Q: What does a binder need when its landing site is acidic in one corner, greasy in another, and lined with exposed backbone in between?

A: It needs several kinds of chemistry at once: positive charge for the acids, nonpolar surface for the greasy patch, and polar groups that can satisfy the backbone. The target is NT5C, a deoxypyrimidine-specific 5' nucleotidase from Oxalobacteraceae, a type of enzyme that removes phosphate from nucleotides. The binder is a nanobody, a single antibody domain that reaches out with three loops, CDR1 to CDR3. Every structure and every outcome here is computed, and nothing has been measured at the bench.

The target sequence: MKPLIFLDFDDVIAIHPDYTSGVVLAALRSGKPHLATELWANVFHQELRANLERLHDEFEPSYVISSTWSTYLSRDEIQEVLIRGGLGFVAASLHSNWRSATEVGSYRVTDIAAWLRTNGATRPFTYVILDDLSSGRTLVDSVLEPYTVFCDEWVGFTEVQLERAVAILRAQRTT

The starting nanobody: DVQLVESGGGLVQPGGSLRLSCAASESIRGIRDLAWYRQGPGEQRELVAVIALRGNTAYADSVKGRFTISRDNAKNMVYLLMSNLRPEDTAVYYCNRFLRGPWGQGTQVTVSS

Predicted complex (target, then binder):
Amino acid sequence: MKPLIFLDFDDVIAIHPDYTSGVVLAALRSGKPHLATELWANVFHQELRANLERLHDEFEPSYVISSTWSTYLSRDEIQEVLIRGGLGFVAASLHSNWRSATEVGSYRVTDIAAWLRTNGATRPFTYVILDDLSSGRTLVDSVLEPYTVFCDEWVGFTEVQLERAVAILRAQRTT
Amino acid sequence: DVQLVESGGGLVQPGGSLRLSCAASESIRGIRDLAWYRQGPGEQRELVAVIALRGNTAYADSVKGRFTISRDNAKNMVYLLMSNLRPEDTAVYYCNRFLRGPWGQGTQVTVSS
């Protein structure tokens, strides 16, 4: 069974102070998104992308977008952003139910728990949640916390966080 | 939550200029994206301009070259300088933390002869 990664963007893979979600939206609506070459080179940090790719290479997961970006971007727009930003392997591996976050202001724990309930009728999922302590604060002290890697603001999915994600996924494969 | 209050709207002739202001209730120094949006009669709210933490800006095609967004972190202010205004710029203008509610009342800009 393919494991799931619930993937947040801000403070997980997107840490640049000037190539941000607002600039992404403006580029997509410009009619000329291909010209924003500096945006696409920088929106997803190179080292963080590389760490996510290492996780991807070991586990061949499906992705569920767990980010406020999915509340104002469509599936096609999310795939375009991922491809342009150097995360084509994520775009190619989106789950058919591709997002857990559908409304601004919803609690992360509630969105992910509802997704798991709706999509995992007969077996425990193998999964990991990649989030930060701001957007992911409701995961702290929840039943989902043991499956969560908390990234630090402006730092993101470092090698330390990668090792935690690997450990979480490997531990679930032994059951 | 940061409260953002818009002001500076009014009636302007085509080709005119107007400066909108947005006052924040708290420090904006840590806010990644601040943006101006607008909503014309019977239309959906659309992004007009965004300014990122270190000053990178982006604009909707319809306003590029005519509008300038800026932020003054020391005064907790965001501005939208609008030049060469057109009737199609008529809308209620809103300032916000990039699609994060709640929305303020906005400030009305009317471009008419």
């Amino acid at each position: 069974m393919k494991p799931l990664i619930f993937l947040d963007f801000d403070d997980v893979i997107a840490i640049h102070p000037d190539y941000t979600s607002g600039v992404v939206l403006a580029a997509l609506r410009s009619g000329k998104p291909h010209l924003a070459t500096e945006l696409w080179a920088n929106v997803f940090h190179q080292e963080l992308r590389a760490n996510l790719e290492r996780l991807h290479d070991e586990f061949e997961p499906s992705y569920v977008i767990s980010s406020t970006w999915s509340t104002y971007l469509s599936r096609d727009e999310i795939q375009e952003v991922l491809i342009r930003g150097g995360l084509g392997f994520v775009a190619a591996s989106l789950h058919s139910n591709w997002r857990s976050a559908t409304e601004v202001g919803s609690y992360r724990v509630t969105d992910i728990a509802a997704w798991l309930r709706t999509n995992g009728a007969t077996r425990p999922f193998t999964y990991v949640i990649l989030d930060d302590l701001s957007s992911g604060r409701t995961l702290v002290d929840s039943v989902l916390e043991p499956y969560t890697v908390f990234c630090d603001e402006w730092v993101g999915f470092t090698e330390v966080q990668l090792e935690r994600a690997v450990a979480i996924l490997r531990a679930q494969r032994t059951t | 939550d940061v409260q953002l209050v818009e002001s500076g709207g009014g009636l302007v002739q085509p080709g005119g200029s107007l400066r909108l202001s947005c006052a924040a209730s708290e420090s904006i120094r840590g806010i990644r994206d601040l943006a101006w949006y607008r909503q014309g009669p019977g239309e959906q709210r659309e992004l007009v301009a965004v300014i990122a933490l270190r000053g990178n800006t982006a604009y909707a095609d319809s306003v590029k070259g005519r509008f300038t967004i800026s932020r003054d972190n020391a005064k907790n202010m965001v501005y939208l300088l609008m030049s060469n205004l057109r009737p199609e710029d008529t809308a209620v203008y809103y300032c916000n933390r990039f699609l994060r509610g709640p929305w303020g009342q906005g400030t009305q800009v009317t471009v008419s002869s």

Residues are numbered sequentially along each chain as shown, not by an antibody scheme.

Q: How does the starting design meet this site?

A: In the model, binder R32 in CDR1 forms salt bridges with the target's D10 and D11 and packs against its W154. Its neighbour D33 hydrogen-bonds to target T20, S21 and the backbone of G22. In CDR2, L53 lies on target P17 and W154, while R54, G55 and N56 gather around target D18. In CDR3, F98 covers target S21, G22, L25 and Y72, and L99 also touches Y72. Each round below tests substitutions on the current lead, meaning the best design so far, and a set is carried forward only if it improves on that lead.

Q: Round one combines R32K in CDR1 with N56L in CDR2. Can lysine stand in for arginine, and leucine for asparagine?

A: Predicted binding is reduced, so the starting design remains the current lead. K32 keeps its salt bridge to target D11 and its packing on W154, but loses the one to D10. N56 had used its side chain to hydrogen-bond to the backbone of target D18; L56 only packs, on D18, Y19 and V23. A nonpolar side chain probably suits the surroundings of an acidic residue poorly, though the pair is not separated here.

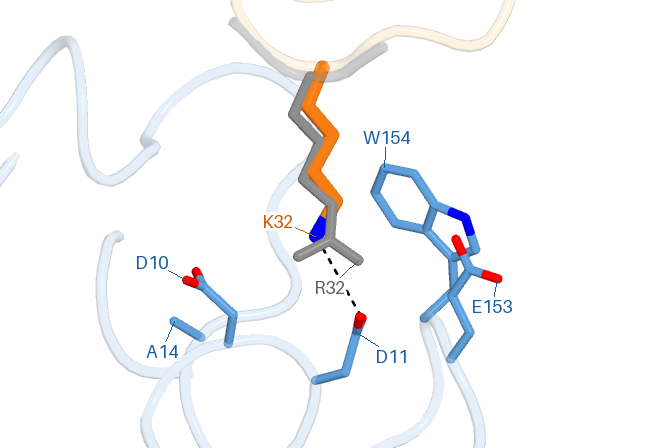
In R32K, the old binder side chain is gray, the new one orange, and target residues D10, D11, A14, E153 and W154 are blue. Here and below, any dashes link polar atoms that lie close in one sampled model; the text goes by what most predictions agree on, which may be fewer bonds.

Q: Round two makes N56S in CDR2 and F98L in CDR3. What happens when both side chains shrink?

A: Predicted affinity is lower, and neither substitution is kept. L98 still packs on the same four target residues as F98: S21, G22, L25 and Y72. S56 bonds to target D18 through its own backbone, where N56 had used its side chain. R32 even gains a hydrogen bond to the backbone of target A14, and D33 now packs on G22. The contact list alone does not explain the drop; losing the aromatic ring at 98 may be part of it.

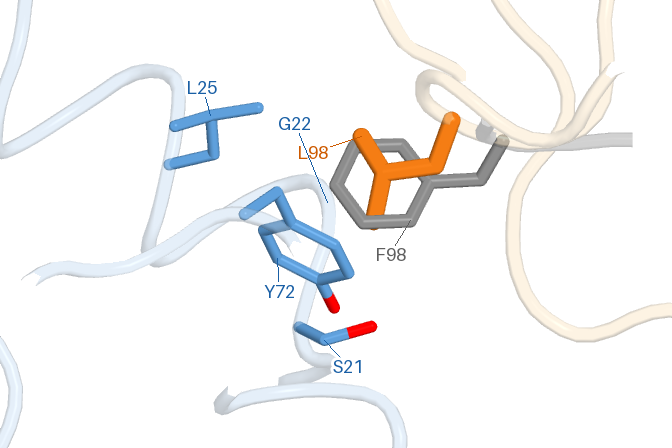
F98L in the binder, with target residues S21, G22, L25 and Y72.

Q: Round three brings R54F and N56K in CDR2 together with F98H in CDR3. How does this exchange of charge, ring and polarity fare?

A: Predicted binding is improved, and all three substitutions enter the current lead. H98 packs on the same target residues as F98 did, and adds hydrogen bonds to S21, Y72 and the backbone of S21 and G22. F54 keeps its packing on target P17 and its backbone bond to D18, but no longer packs on D18. K56 packs on D18 and Y19 without the old side-chain hydrogen bond. R32 trades its salt bridge to D10 for one to E153, and G55 loses its backbone bond to D18. Histidine, both aromatic and polar, plausibly helps most, but the three arrive together.

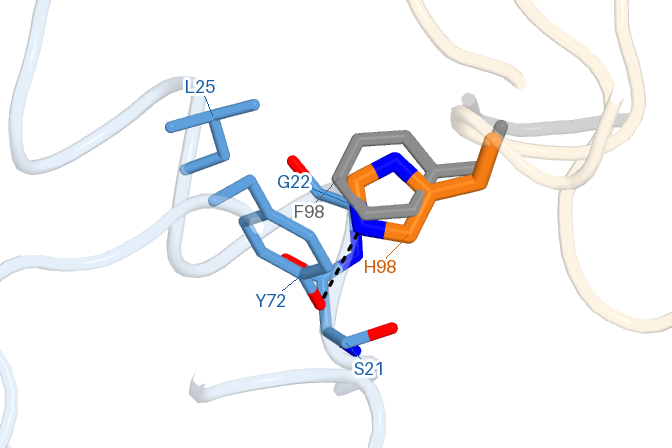
F98H in the binder, with target residues S21, G22, L25 and Y72.

Q: Round four takes R32H in CDR1, F54Y in CDR2 and G101A in CDR3. Will histidine do arginine's job at 32?

A: Predicted binding is much reduced, and the current lead stands. Before the change, R32 bridges target D11 and E153 and packs on W154, F54 rests on P17, and G101 only grazes V104. Afterwards the model finds no placement it can trust, so there are no new contacts to compare. Histidine carries positive charge less reliably than arginine, which may weaken the hold on the acids, but the blame cannot be assigned among three substitutions.

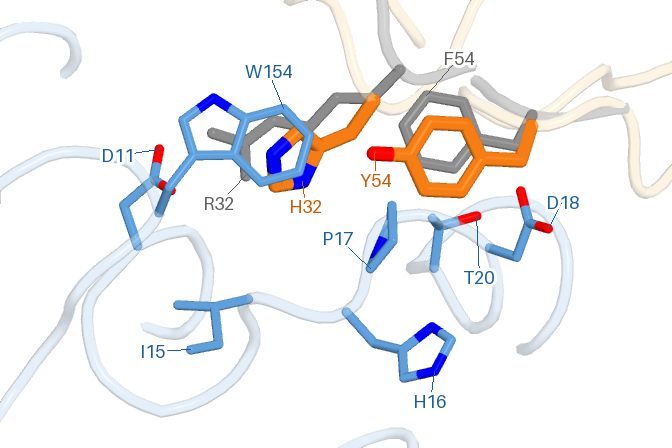
R32H and F54Y in the binder, with target residues D11, I15, H16, P17, D18, T20 and W154.

Q: Round five sets D33T in CDR1 beside F54M in CDR2. Is a neutral hydroxyl enough where an acid sat?

A: Predicted affinity is far lower, and both are dropped. D33 had hydrogen-bonded to target T20, S21 and the backbone of G22; T33 keeps only the bond to T20. M54, by contrast, holds on to P17 and the backbone bond to D18, and adds packing on D18. The visible losses are therefore at 33, and the smaller, uncharged threonine is the likelier source of trouble, though no variant tests it alone.

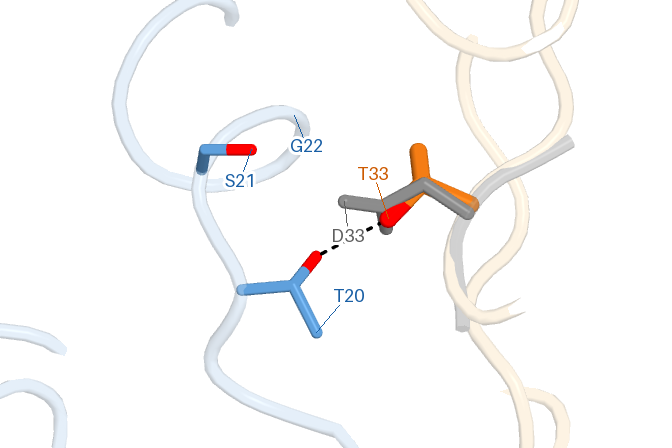
D33T in the binder, with target residues T20, S21 and G22.

Q: Round six works entirely in CDR3, with H98S, L99I and G101V. What becomes of the loop when its ring is replaced by a small polar group?

A: Predicted binding is reduced, and the current lead is unchanged. H98 had packed on target S21, G22, L25 and Y72 and hydrogen-bonded among them; S98 just grazes S21. I99 still packs on Y72, and V101 gains packing on V104. Serine is probably too small to replace histidine here, and the extra contact at 101 does not make up for the set as a whole.

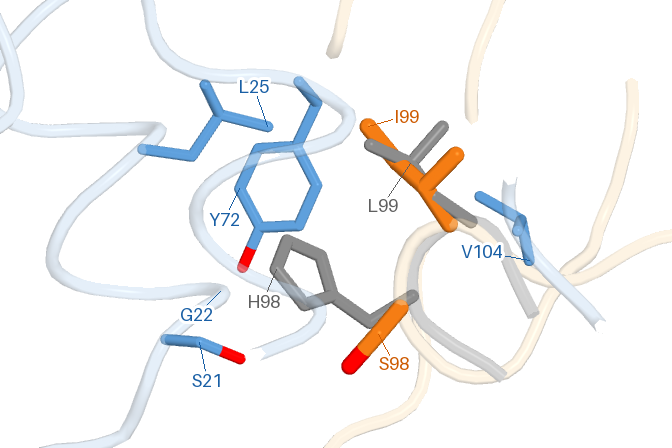
H98S and L99I in the binder, with target residues S21, G22, L25, Y72 and V104.

Q: Round seven joins R32I in CDR1 with L53S and Y59M in CDR2. Can the charge at 32 and the greasy side chain at 53 both be given up?

A: This set falls far behind in predicted affinity and is discarded. R32 had bridged target D11 and E153, L53 had packed on P17 and W154 while sharing a backbone-to-backbone hydrogen bond with P17, and Y59 had scarcely met A26. The variant gives no reliable modelled position, so its own contacts stay unknown. Isoleucine has no charge to offer the target's acids, a plausible weakness, but the substitutions are not separated.

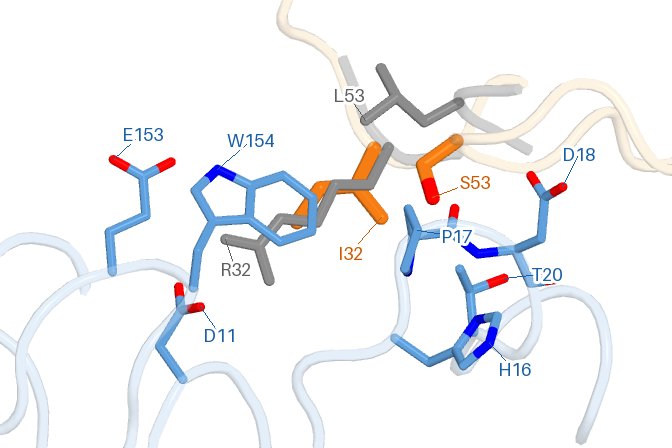
R32I and L53S laid onto the earlier design's pose, with target residues D11, H16, P17, D18, T20, E153 and W154.

Q: Round eight restores two starting residues in CDR2, F54R and K56N, and adds L99V in CDR3. Does the loop prefer its original polar residues now that H98 is in place?

A: Predicted binding is improved, and this set becomes the current lead. R54 packs on target P17 and D18 and keeps its backbone bond to D18. N56 bonds to D18 through both its backbone and its side chain, where K56 only packed on D18 and Y19. G55 regains its backbone bond to D18, while V50 loses packing on V23. V99 still touches Y72. The fuller set of polar contacts around D18 probably contributes, but the gain belongs to the trio.

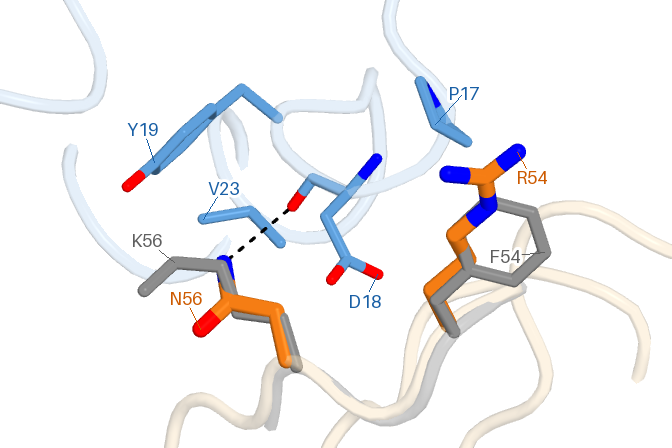
K56N and F54R in the binder, with target residues P17, D18, Y19 and V23.

Q: Round nine tries V50G and L53I in CDR2 with R100L in CDR3. How much can these three positions tolerate?

A: Predicted affinity is much lower, so none is carried forward. In the current lead, V50 packs on target G22, L53 packs on P17 and W154 and bonds to the P17 backbone, and R100 hardly reaches V104. The model offers no dependable pose for the variant. Glycine removes the side chain that V50 uses for packing, a possible cause, but L53I and R100L come along with it.

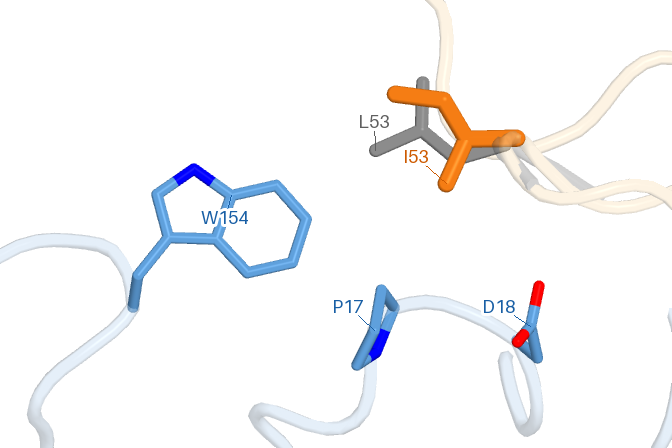
L53I in the binder, with target residues P17, D18 and W154.

Q: Round ten puts tyrosine in two places, R32Y in CDR1 and L53Y in CDR2. Can aromatic surface replace a positive charge?

A: Predicted binding is much reduced, and the current lead holds. Y32 exchanges the salt bridge to target D11 for a hydrogen bond, and packs on I15, T20 and W154. Y53 preserves every listed contact of L53, to P17 and W154. D33 gains a bond to the backbone of S21, while D61 loses packing on S30. The lost charge at 32 is the most visible deficit, so it is a reasonable suspect, not a proven one.

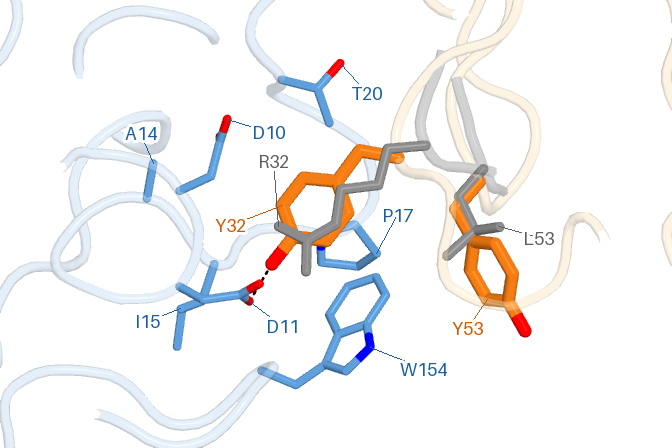
R32Y and L53Y in the binder, with target residues D10, D11, A14, I15, P17, T20 and W154.

Q: Round eleven makes L53I and N56G in CDR2 and H98F in CDR3, which returns 98 to its starting residue. What does the interface do without those polar side chains?

A: Predicted affinity is far lower, and all three are rejected. F98 packs exactly where H98 did but makes none of its hydrogen bonds to target S21, G22 and Y72. G56 keeps only a backbone bond to D18. I53 still packs on P17 and W154 but loses the backbone bond to P17, and R54 loses its own to D18. New packing by A52 on T20 and A58 on V23 does not compensate. The missing polar groups at 56 and 98 likely share the cost.

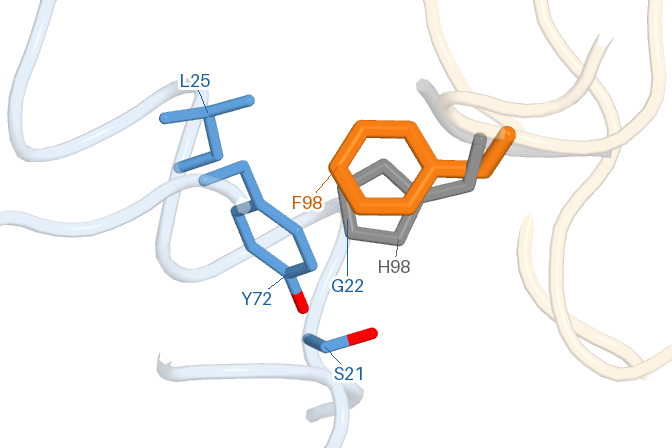
H98F in the binder, with target residues S21, G22, L25 and Y72.

Q: Round twelve introduces three aromatic residues: D33Y in CDR1, V50W and L53F in CDR2. Is more ring surface welcome here?

A: Predicted binding is much reduced, and the current lead survives. D33 had hydrogen-bonded to target T20, S21 and the G22 backbone, V50 had packed on G22, and L53 had covered P17 and W154. With all three changed, the model commits to no clear pose. Crowding from the larger side chains is a fair guess, but their separate effects are unknown.

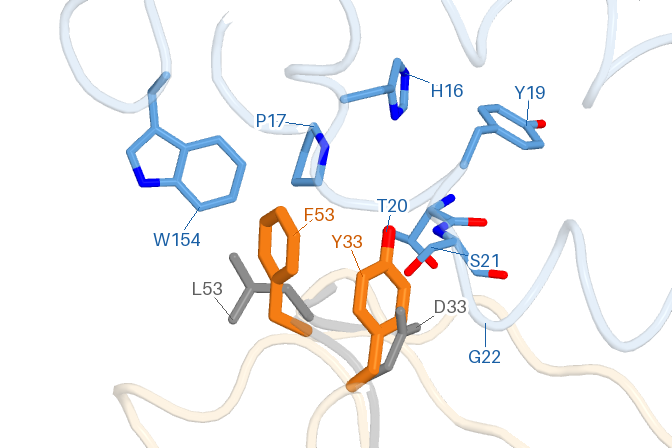
D33Y and L53F laid onto the earlier design's pose, with target residues H16, P17, Y19, T20, S21, G22 and W154.

Q: Round thirteen keeps to CDR2, with L53I and A58G. What can two such small changes do?

A: Predicted binding is improved, and both join the current lead. I53 packs on target P17 and W154 as L53 did, but gives up the backbone bond to P17. G58, like A58, hardly meets A26. Elsewhere V50 gains packing on V23, A52 on T20, and D61 a backbone-to-backbone bond with R29, while R54 loses its backbone bond to D18. The contacts are mixed and do not fully explain the gain. L53I also appears in two sets that fared far worse, so its value seems to depend on its company.

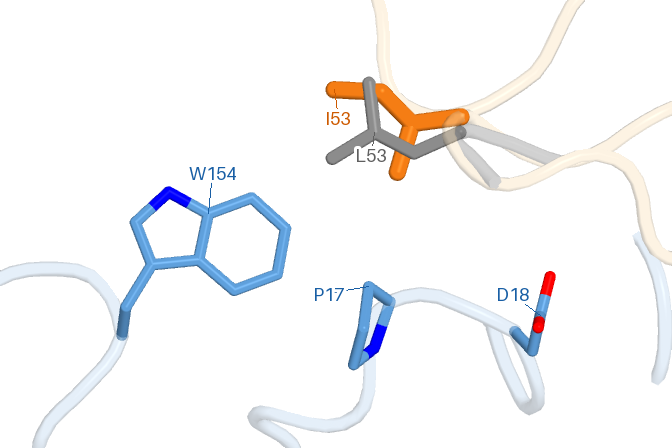
L53I in the binder, with target residues P17, D18 and W154.

Q: Round fourteen pairs N56E in CDR2 with V99I in CDR3. Does a longer, acidic side chain help at 56?

A: Predicted affinity is far lower, and neither is adopted. E56 keeps the backbone bond to target D18 and packs on D18, Y19 and V23, but loses the side-chain bond to D18's backbone. I99 still packs on Y72. R54 regains its contacts with D18, while A52 lets go of T20. Placing a negative charge beside the target's own acid is probably unfavourable.

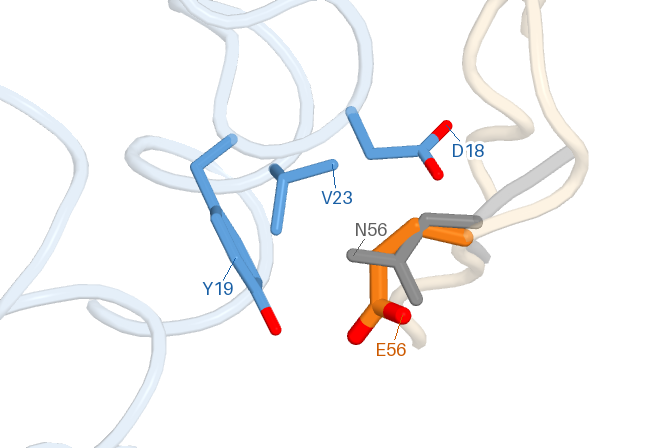
N56E in the binder, with target residues D18, Y19 and V23.

Q: Round fifteen makes R54K in CDR2 and V99T in CDR3. Do these close relatives behave alike?

A: Predicted binding is essentially unchanged, so the current lead stays as it is. K54 packs on target P17 as R54 did, and T99 packs on Y72 as V99 did. Lysine keeps the positive charge, and threonine is close to valine in size, which fits the flat result.

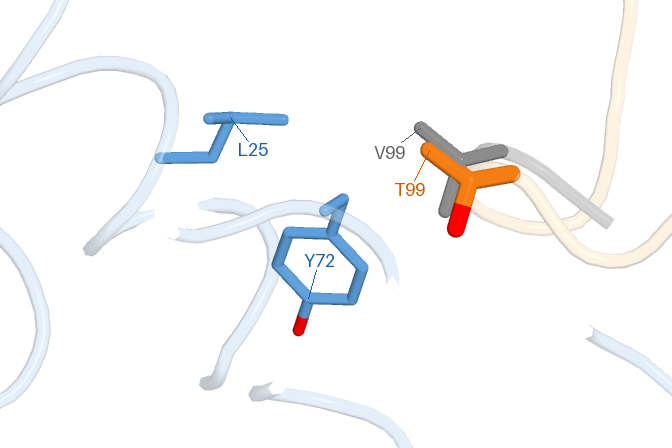
V99T in the binder, with target residues L25 and Y72.

Q: Round sixteen returns 53 to leucine with I53L and adds N56D, both in CDR2. Is aspartate close enough to asparagine?

A: Predicted binding is much reduced, and the current lead is retained. D56 keeps its backbone bond to target D18 and its packing there, but not the side-chain bond to D18's backbone. L53 packs on W154 and no longer on P17. R54 regains a backbone bond to D18, and A52 loses T20. As with glutamate, a negative charge next to D18 is a likely handicap, though the change at 53 may add to it.

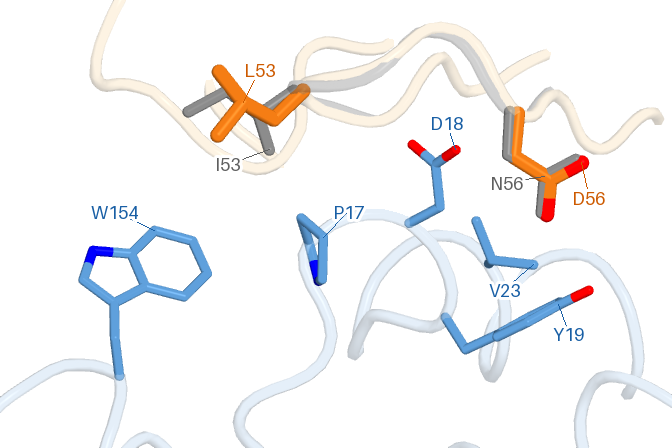
N56D and I53L in the binder, with target residues P17, D18, Y19, V23 and W154.

Q: Which design leads overall?

A: The round-thirteen design does. It differs from the start by L53I, A58G, F98H and L99V, and its predicted binding is far better than the starting design's.

The final sequence: DVQLVESGGGLVQPGGSLRLSCAASESIRGIRDLAWYRQGPGEQRELVAVIAIRGNTGYADSVKGRFTISRDNAKNMVYLLMSNLRPEDTAVYYCNRHVRGPWGQGTQVTVSS

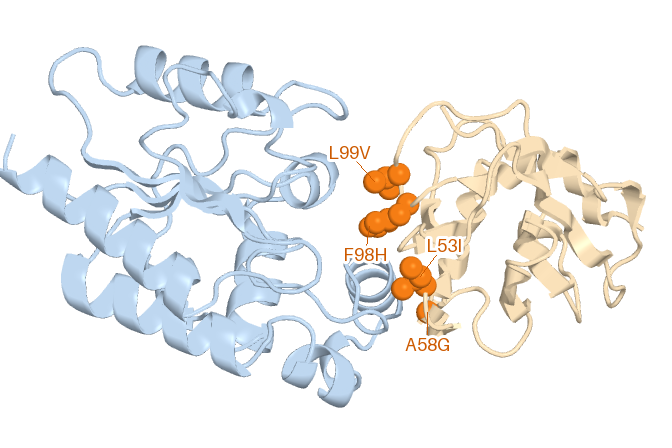
The whole final complex, with the target pale blue, the binder pale orange, and side chains that differ from the start as orange spheres.

Q: So what does this target want from a binder?

A: The predictions favor a positive charge at 32, facing the target's D11 and E153 and lying against W154. Lysine, histidine, isoleucine and tyrosine all appear there in weaker sets, though never alone. They favor keeping D33 for its hydrogen bonds around T20, S21 and G22; threonine and tyrosine both come with large losses, again in company.

At 53 they favor a nonpolar side chain over P17 and W154. Isoleucine is in the best design, but its record is mixed. At 54 the demand is looser: arginine and lysine look equivalent, and phenylalanine once sat in an improved set.

At 56 asparagine is the best supported, because its side chain and backbone both serve D18. Lysine appeared in one improved set, but acidic, nonpolar, smaller or absent side chains all accompany losses. At 98 histidine stands out for combining packing with hydrogen bonds; phenylalanine and leucine keep only the packing, and serine loses nearly all of it. At 99 a compact side chain against Y72 is enough, with valine and threonine looking similar.

What to avoid, then, is negative charge near D18, loss of the positive charge at 32, and large rings crowded into CDR1 and CDR2 together. Most of these substitutions were tried in groups, so each lesson is a well-founded starting guess that still needs testing alone.